Client: Which surface of the target does this binder cover? The target is an acetolactate synthase 3 regulatory subunit domain protein from Sphingomonadales, and the design is a 90-residue minibinder.

Target: MSHRLEIDFAMNEGAVLRMIGLVERRGFEVRGIRMTEAGDGRGALALDLRPRDAGRNLGIVAGHLQRLYDVEAVCCFSPEPTQGTVQ

Starting binder: SPFSGIIDEAVYMAFNFRQEFREEAKDMSEEDAREKLEEMVEELVEEITEKFGVDVEVEEADEDKLVFRVKNGDNEVRIEVNDDRDEDES

Modelled complex:
Amino acid sequence: MSHRLEIDFAMNEGAVLRMIGLVERRGFEVRGIRMTEAGDGRGALALDLRPRDAGRNLGIVAGHLQRLYDVEAVCCFSPEPTQGTVQ
Amino acid sequence: SPFSGIIDEAVYMAFNFRQEFREEAKDMSEEDAREKLEEMVEELVEEITEKFGVDVEVEEADEDKLVFRVKNGDNEVRIEVNDDRDEDES
């Protein structure tokens, strides 16, 4: 079972690149992408991810994604239950 | 990675393809739209292949969905671009 992010975002120029780049810089490999246009210049991006190393925390990545200007909401799904981690 | 840049551009090319097809096909018969779709998909595949030097394999293509794989050596990604606006006017 892979790690997954679902991101609601404004489809500004370069938004997908910024999201993919952030995820990859934080140690996750992008294995699949689903992009759905929701209308009114908004979209949904679903990413299937694989951590490159043990100990990568998808919740931390989701927090960083949430701070991007383009991003409205982020949901993360992990094979492990939500863990109490210090950020 | 350099593959991340290819992924990004392929996603936007596929998205633009979907928007263009939907606009062009809205006044076509179902038969004409299918022929146009096949033509545009072949063009998209050639464009991605030539621009990035990658292998492209189409898994599914219809009015609302395009699914394809992009391969470059050891790298592979499955890209899906959908348009869920067909019942909701925005």

Consultant: It covers an exposed strand edge and the neighbouring helix. The binder's third strand pairs with the target from Arg31 to Glu37, while its first helix lies across target Val16, Leu17, Ile20, Ile33 and Met35. All structures and binding outcomes here are computer predictions, not measurements.

Client: Taking the starting design as the current lead, would you estimate that p.Val77Trp strengthens, weakens or preserves binding?

Consultant: Weakens it greatly, by this estimate. Binder Val77 fits against target Arg31, Gly32 and Ile33. Tryptophan gains a hydrogen bond to the target's Val30 backbone but keeps only Arg31 of those three, suggesting that the ring is too bulky here.

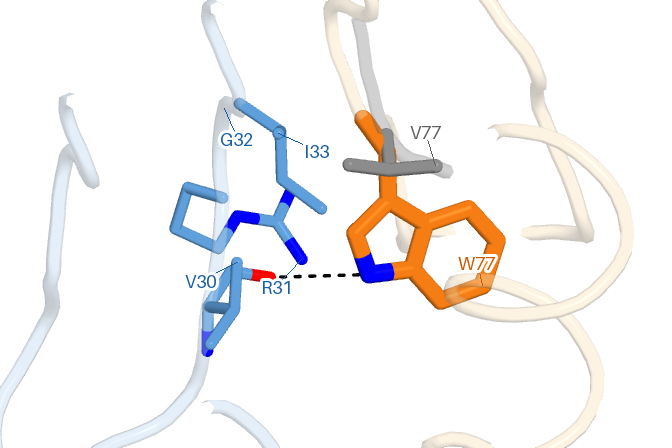
The p.Val77Trp swap by target Val30, Arg31, Gly32 and Ile33, with the old side chain gray, the new one orange and target residues blue. The close-ups each come from a single predicted structure, whose polar contacts are dashed; some don't hold up in repeat predictions, and the text doesn't count them.

Client: Is p.Ile79Leu a stronger binder than the current lead, or a weaker one?

Consultant: A weaker one, as modelled. This strand position goes from grazing target Ile33 to packing against it, and binder Arg85 gains contacts with target Glu37 and Ala38. Those gains don't explain the decline.

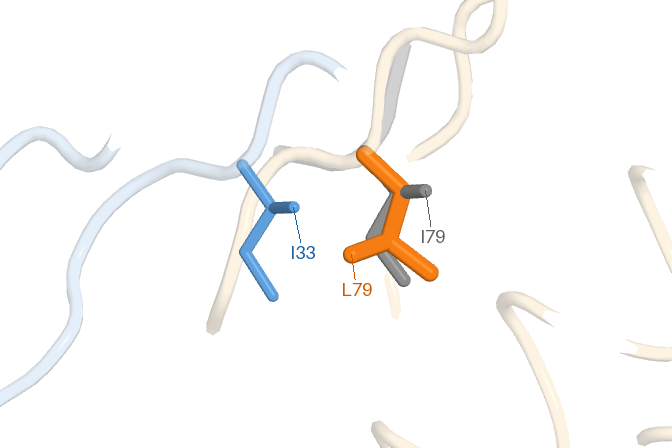
The p.Ile79Leu swap by target Ile33.

Client: Does p.Glu80Ile do anything to binding?

Consultant: Yes, it is predicted to weaken it. Isoleucine keeps the backbone hydrogen bonds to target Ile33 and Met35 and still rests against Arg34. It loses glutamate's salt bridge to that arginine, which probably accounts for the cost.

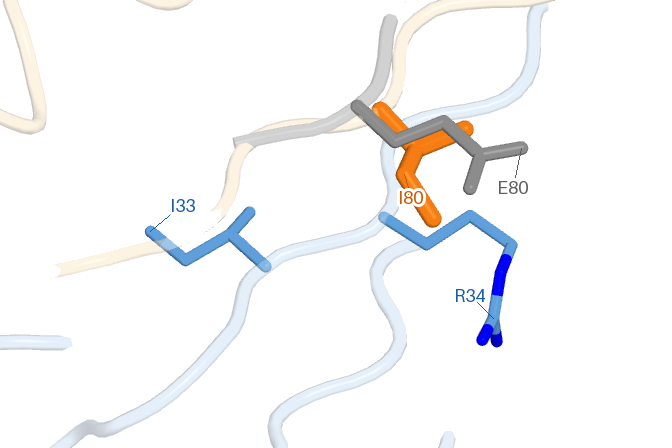
The p.Glu80Ile swap by target Ile33 and Arg34.

Client: Suppose p.Glu80Val were present. Would the binder be poorer?

Consultant: Yes, a poorer one is expected. Valine suits strands and preserves the pairing, but also cannot offset the charge on target Arg34. A new salt bridge from binder Arg22 to target Glu37 evidently doesn't compensate.

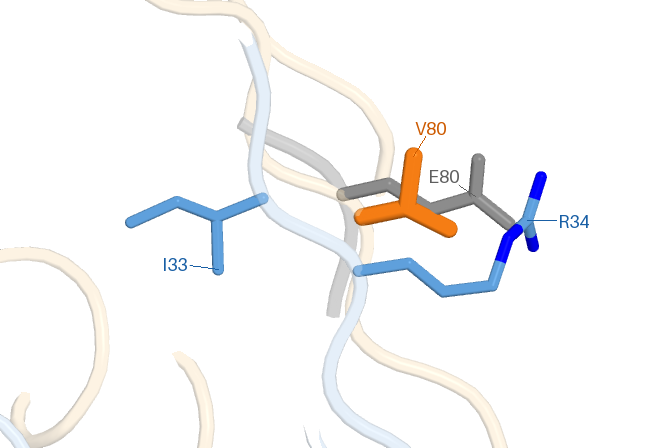
The p.Glu80Val swap by target Ile33 and Arg34.

Client: What is your estimate for p.Asp8Ala?

Consultant: It strengthens predicted binding, and this mutant becomes the current lead. In the binder's first helix, Asp8 touches target Leu17 and hydrogen-bonds to its backbone. Alanine gives up that bond and nestles against both Val16 and Leu17, while binder Arg22 pairs with target Glu37. A small, helix-friendly methyl probably suits this greasy patch better than a charge.

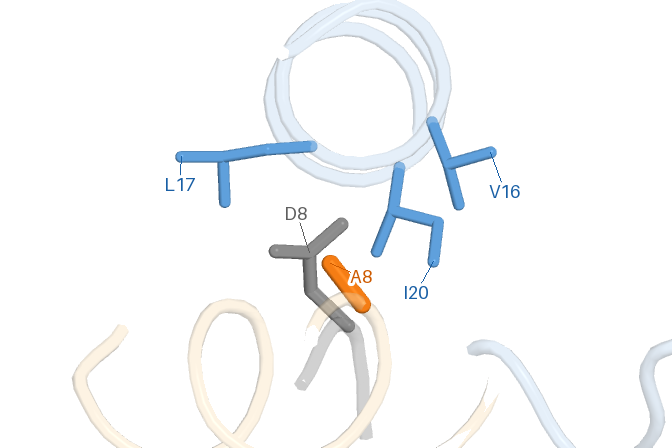
The p.Asp8Ala swap by target Val16, Leu17 and Ile20.

Client: Is p.Val11Asp + p.Glu80Asp stronger or weaker than the current lead?

Consultant: Far weaker in the prediction, with no reliable bound arrangement. Binder Val11 normally sits against target Ile33 and Met35, where burying a charge should be costly. Aspartate also shortens the side chain facing target Arg34. The two effects can't be separated.

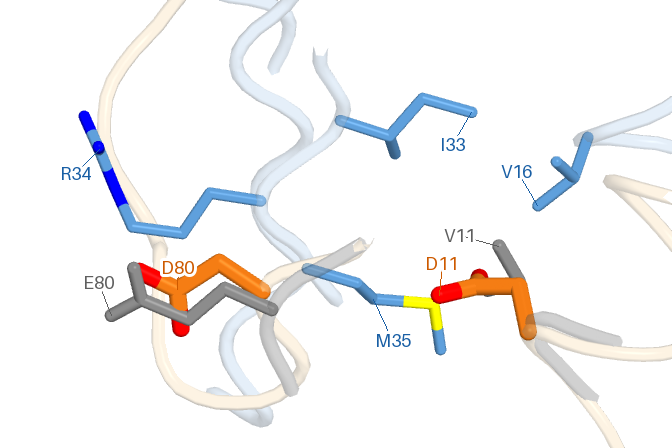
The p.Val11Asp + p.Glu80Asp mutant laid onto the earlier design's pose, by target Val16, Ile33, Arg34 and Met35.

Client: Does p.Arg78Pro affect binding at all?

Consultant: Not really, it is computed to be neutral, so the lead stays. Lacking a backbone NH, proline loses the strand's hydrogen bond to target Arg31, but keeps the one to Ile33 and touches Gly32. Binder Tyr12 also picks up target Gly14, which may help offset the loss.

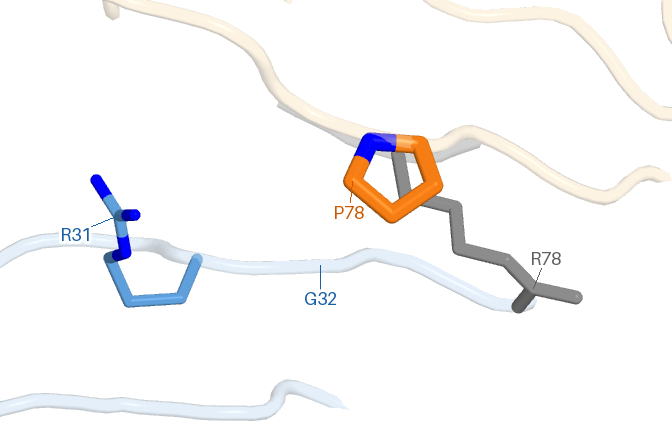
The p.Arg78Pro swap by target Arg31 and Gly32.

Client: Would p.Ser4Ala + p.Phe15Gln make a poorer binder?

Consultant: No, the prediction is about as good as before. Binder position 4 loses its hydrogen bond to target Glu24. Further along the helix, glutamine keeps phenylalanine's contacts with target Met11 and Met35, though not Glu37. Neither that bond nor the ring appears essential.

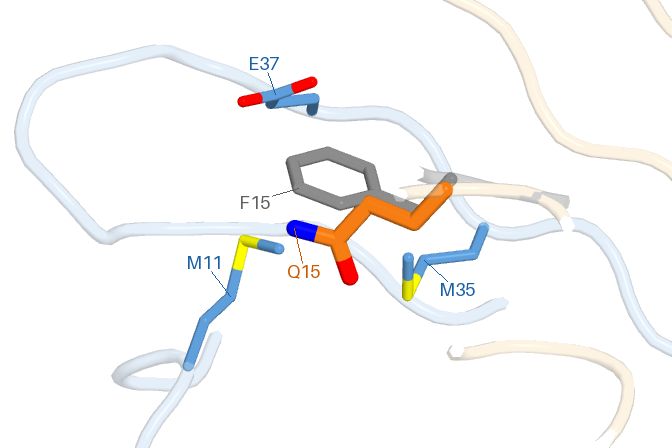
The p.Phe15Gln swap by target Met11, Met35 and Glu37.

Client: Does p.Glu80Arg strengthen, weaken or preserve binding?

Consultant: It weakens it sharply, by this estimate. The backbone pairing survives, but a positive charge now lies beside target Arg34. Glu80 shows no steady salt bridge in the current lead, so added repulsion is the likelier cause.

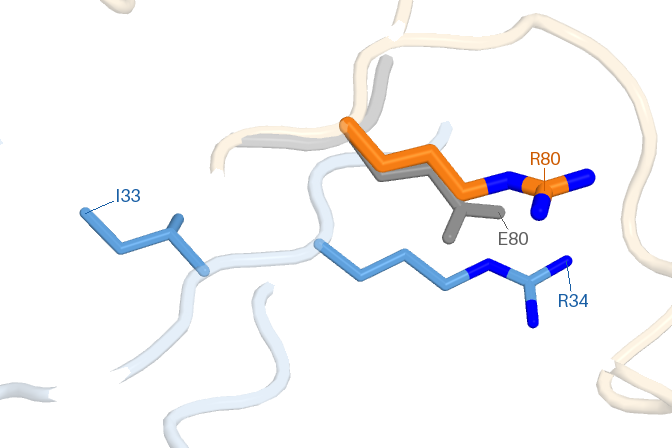
The p.Glu80Arg swap by target Ile33 and Arg34.

Client: Which describes p.Asn75Arg, stronger or weaker?

Consultant: A stronger binder, as modelled, and the new lead. Asn75, on the binder's third strand, has no lasting target contact. Arginine reaches target Glu24 and Glu29 with salt bridges and hydrogen-bonds to the Val30 backbone. That seems to outweigh its closeness to target Arg52 and the loss of hydrogen bonds from binder Ser1 and Ser4 to Glu24.

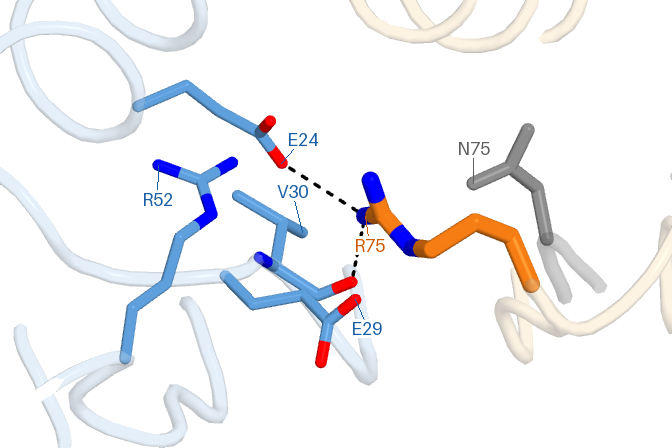
The p.Asn75Arg swap by target Glu24, Glu29, Val30 and Arg52.

Client: Does p.Ser1Gly + p.Glu76Asp do anything?

Consultant: No real change is predicted, and neither swap is kept. Binder Ser1 only brushes target Glu24, and glycine drops that touch. Binder Glu76 skims target Val30 and Arg31, and aspartate just Arg31, so there seems little to lose.

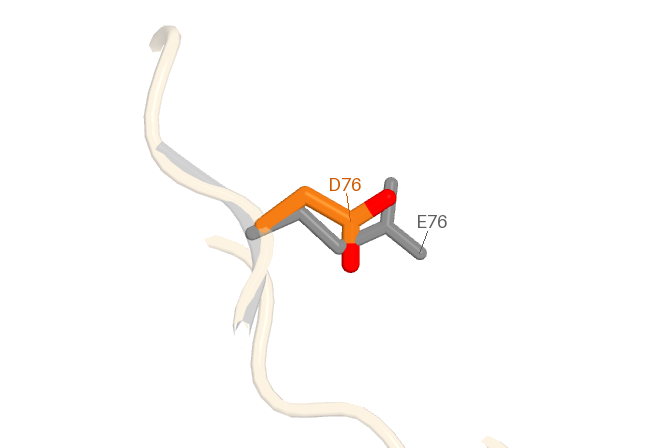
The p.Glu76Asp swap, with no target residue close enough to draw.

Client: Suppose we had p.Phe15Met + p.Asp83Leu. Would binding suffer?

Consultant: No, it is expected to stay about level, leaving the lead unchanged. Methionine keeps only target Met35 of the ring's three partners. Leucine removes a binder loop charge near target Glu37, and binder Arg18 gains a salt bridge to that glutamate. Losses and gains may cancel.

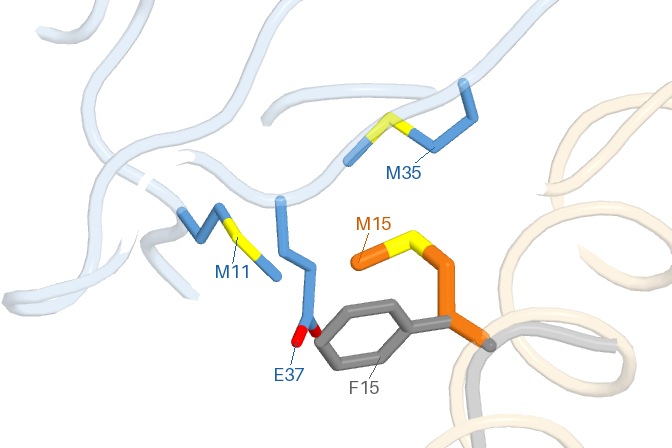
The p.Phe15Met swap by target Met11, Met35 and Glu37.

Client: What is your estimate for p.Gln19Asn + p.Arg75Leu?

Consultant: Predicted binding falls steeply. The shorter asparagine loses the hydrogen bond to target Glu37, and leucine forfeits all of arginine's contacts, including target Glu24, Glu29 and Val30. The earlier gain at position 75 points toward the missing arginine, though this pair cannot apportion the loss.

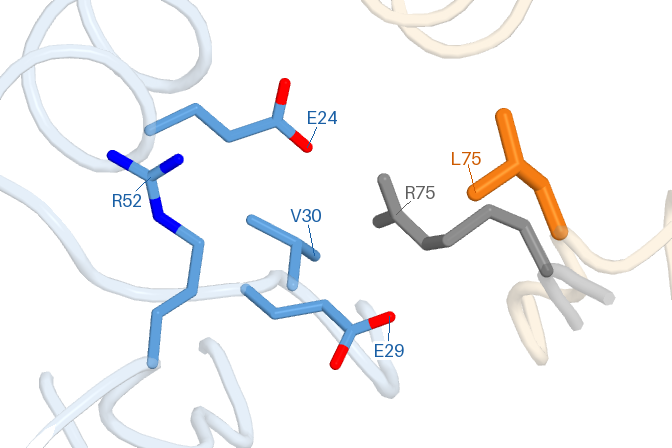
The p.Arg75Leu swap by target Glu24, Glu29, Val30 and Arg52.

Client: Is p.Ile7Leu + p.Glu35Arg stronger or weaker than the current lead?

Consultant: Stronger by prediction, and both swaps carry forward. Binder position 7 keeps target Ile33 while trading Ile20 for Val30, and binder Ile79 now settles against Ile33 too. Binder position 35, in the second helix, has no steady target contact either way. Better hydrophobic fit is plausible, but neither swap is tested alone.

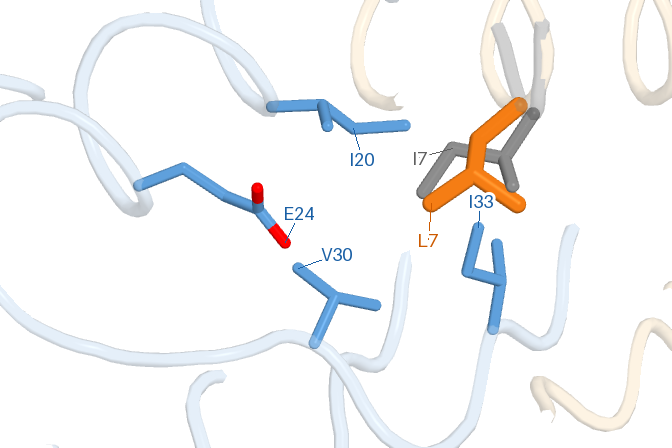
The p.Ile7Leu swap by target Ile20, Glu24, Val30 and Ile33.

Client: Does p.Ala8Tyr + p.Tyr12His change binding?

Consultant: Yes, it is computed to weaken it greatly. Tyrosine at binder position 8 touches the same target Val16 and Leu17 as alanine. Histidine loses Tyr12's packing on Val16 and its hydrogen bonds to the target's Ala15 and Val16 backbone, and binder Val11 also leaves Val16. Crowding, the lost tyrosine contacts or both could be responsible.

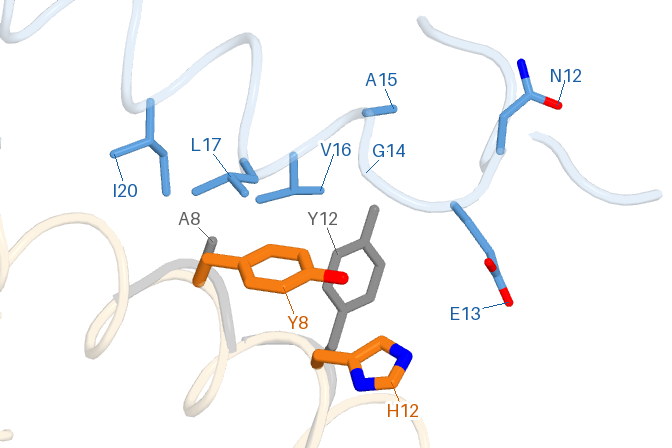
The p.Ala8Tyr + p.Tyr12His swaps by target Asn12, Glu13, Gly14, Ala15, Val16, Leu17 and Ile20.

Client: Would p.Phe15Met alone make a poorer binder?

Consultant: No, about as good in the model, so phenylalanine stays. This time the flexible methionine reaches all of target Met11, Met35 and Glu37. Binder Gln19 loses its hydrogen bond to Glu37 at no evident cost.

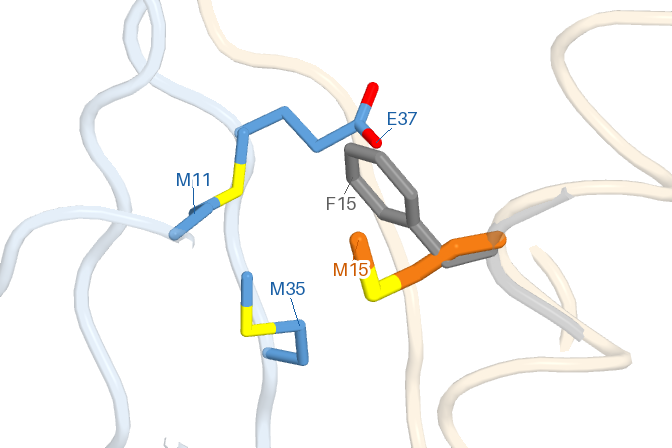
The p.Phe15Met swap by target Met11, Met35 and Glu37.

Client: Does p.Val81Ile strengthen, weaken or preserve binding?

Consultant: Preserves it, by this estimate, and it isn't adopted. Either residue on this binder strand only grazes target Met35, so the extra carbon seems to add little.

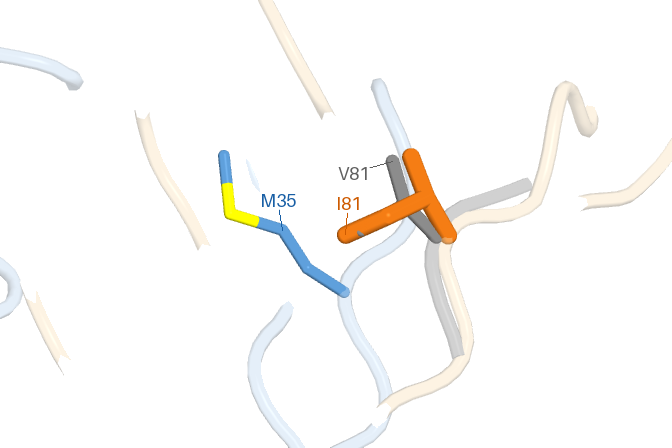
The p.Val81Ile swap by target Met35.

Client: Which design comes out best overall?

Consultant: The one carrying p.Ile7Leu + p.Asp8Ala + p.Glu35Arg + p.Asn75Arg. It is predicted to bind far better than the start, with a confidently modelled interface.

Its sequence is: SPFSGILAEAVYMAFNFRQEFREEAKDMSEEDARRKLEEMVEELVEEITEKFGVDVEVEEADEDKLVFRVKNGDREVRIEVNDDRDEDES

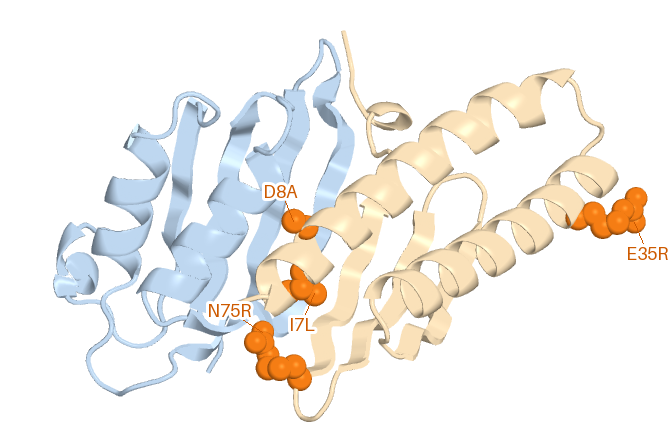
The final complex, with the target pale blue, the binder pale orange and side chains that differ from the start as orange spheres.

Client: So what does this target want from a binder?

Consultant: The predictions favor a strand paired with target Arg31, Ile33 and Met35 through the backbone of binder positions 78, 80 and 82. Along it they favor arginine at 75 reaching toward target Glu24 and Glu29, compact valine at 77, isoleucine over leucine at 79, and glutamate at 80 facing target Arg34.

On the helix, they favor small, nonpolar Ala8 against target Val16 and Leu17. Binder Leu7 and Val11 cover target Ile33, and Tyr12 bonds to the target backbone, though the evidence for those three comes from paired swaps. Binder position 15 tolerates phenylalanine, methionine or, in a paired swap, glutamine.

They argue against tryptophan at 77 and against hydrophobic or, especially, positive residues at 80. Less certainly, they discourage a charge at 11, leucine at 75, and tyrosine at 8 combined with histidine at 12.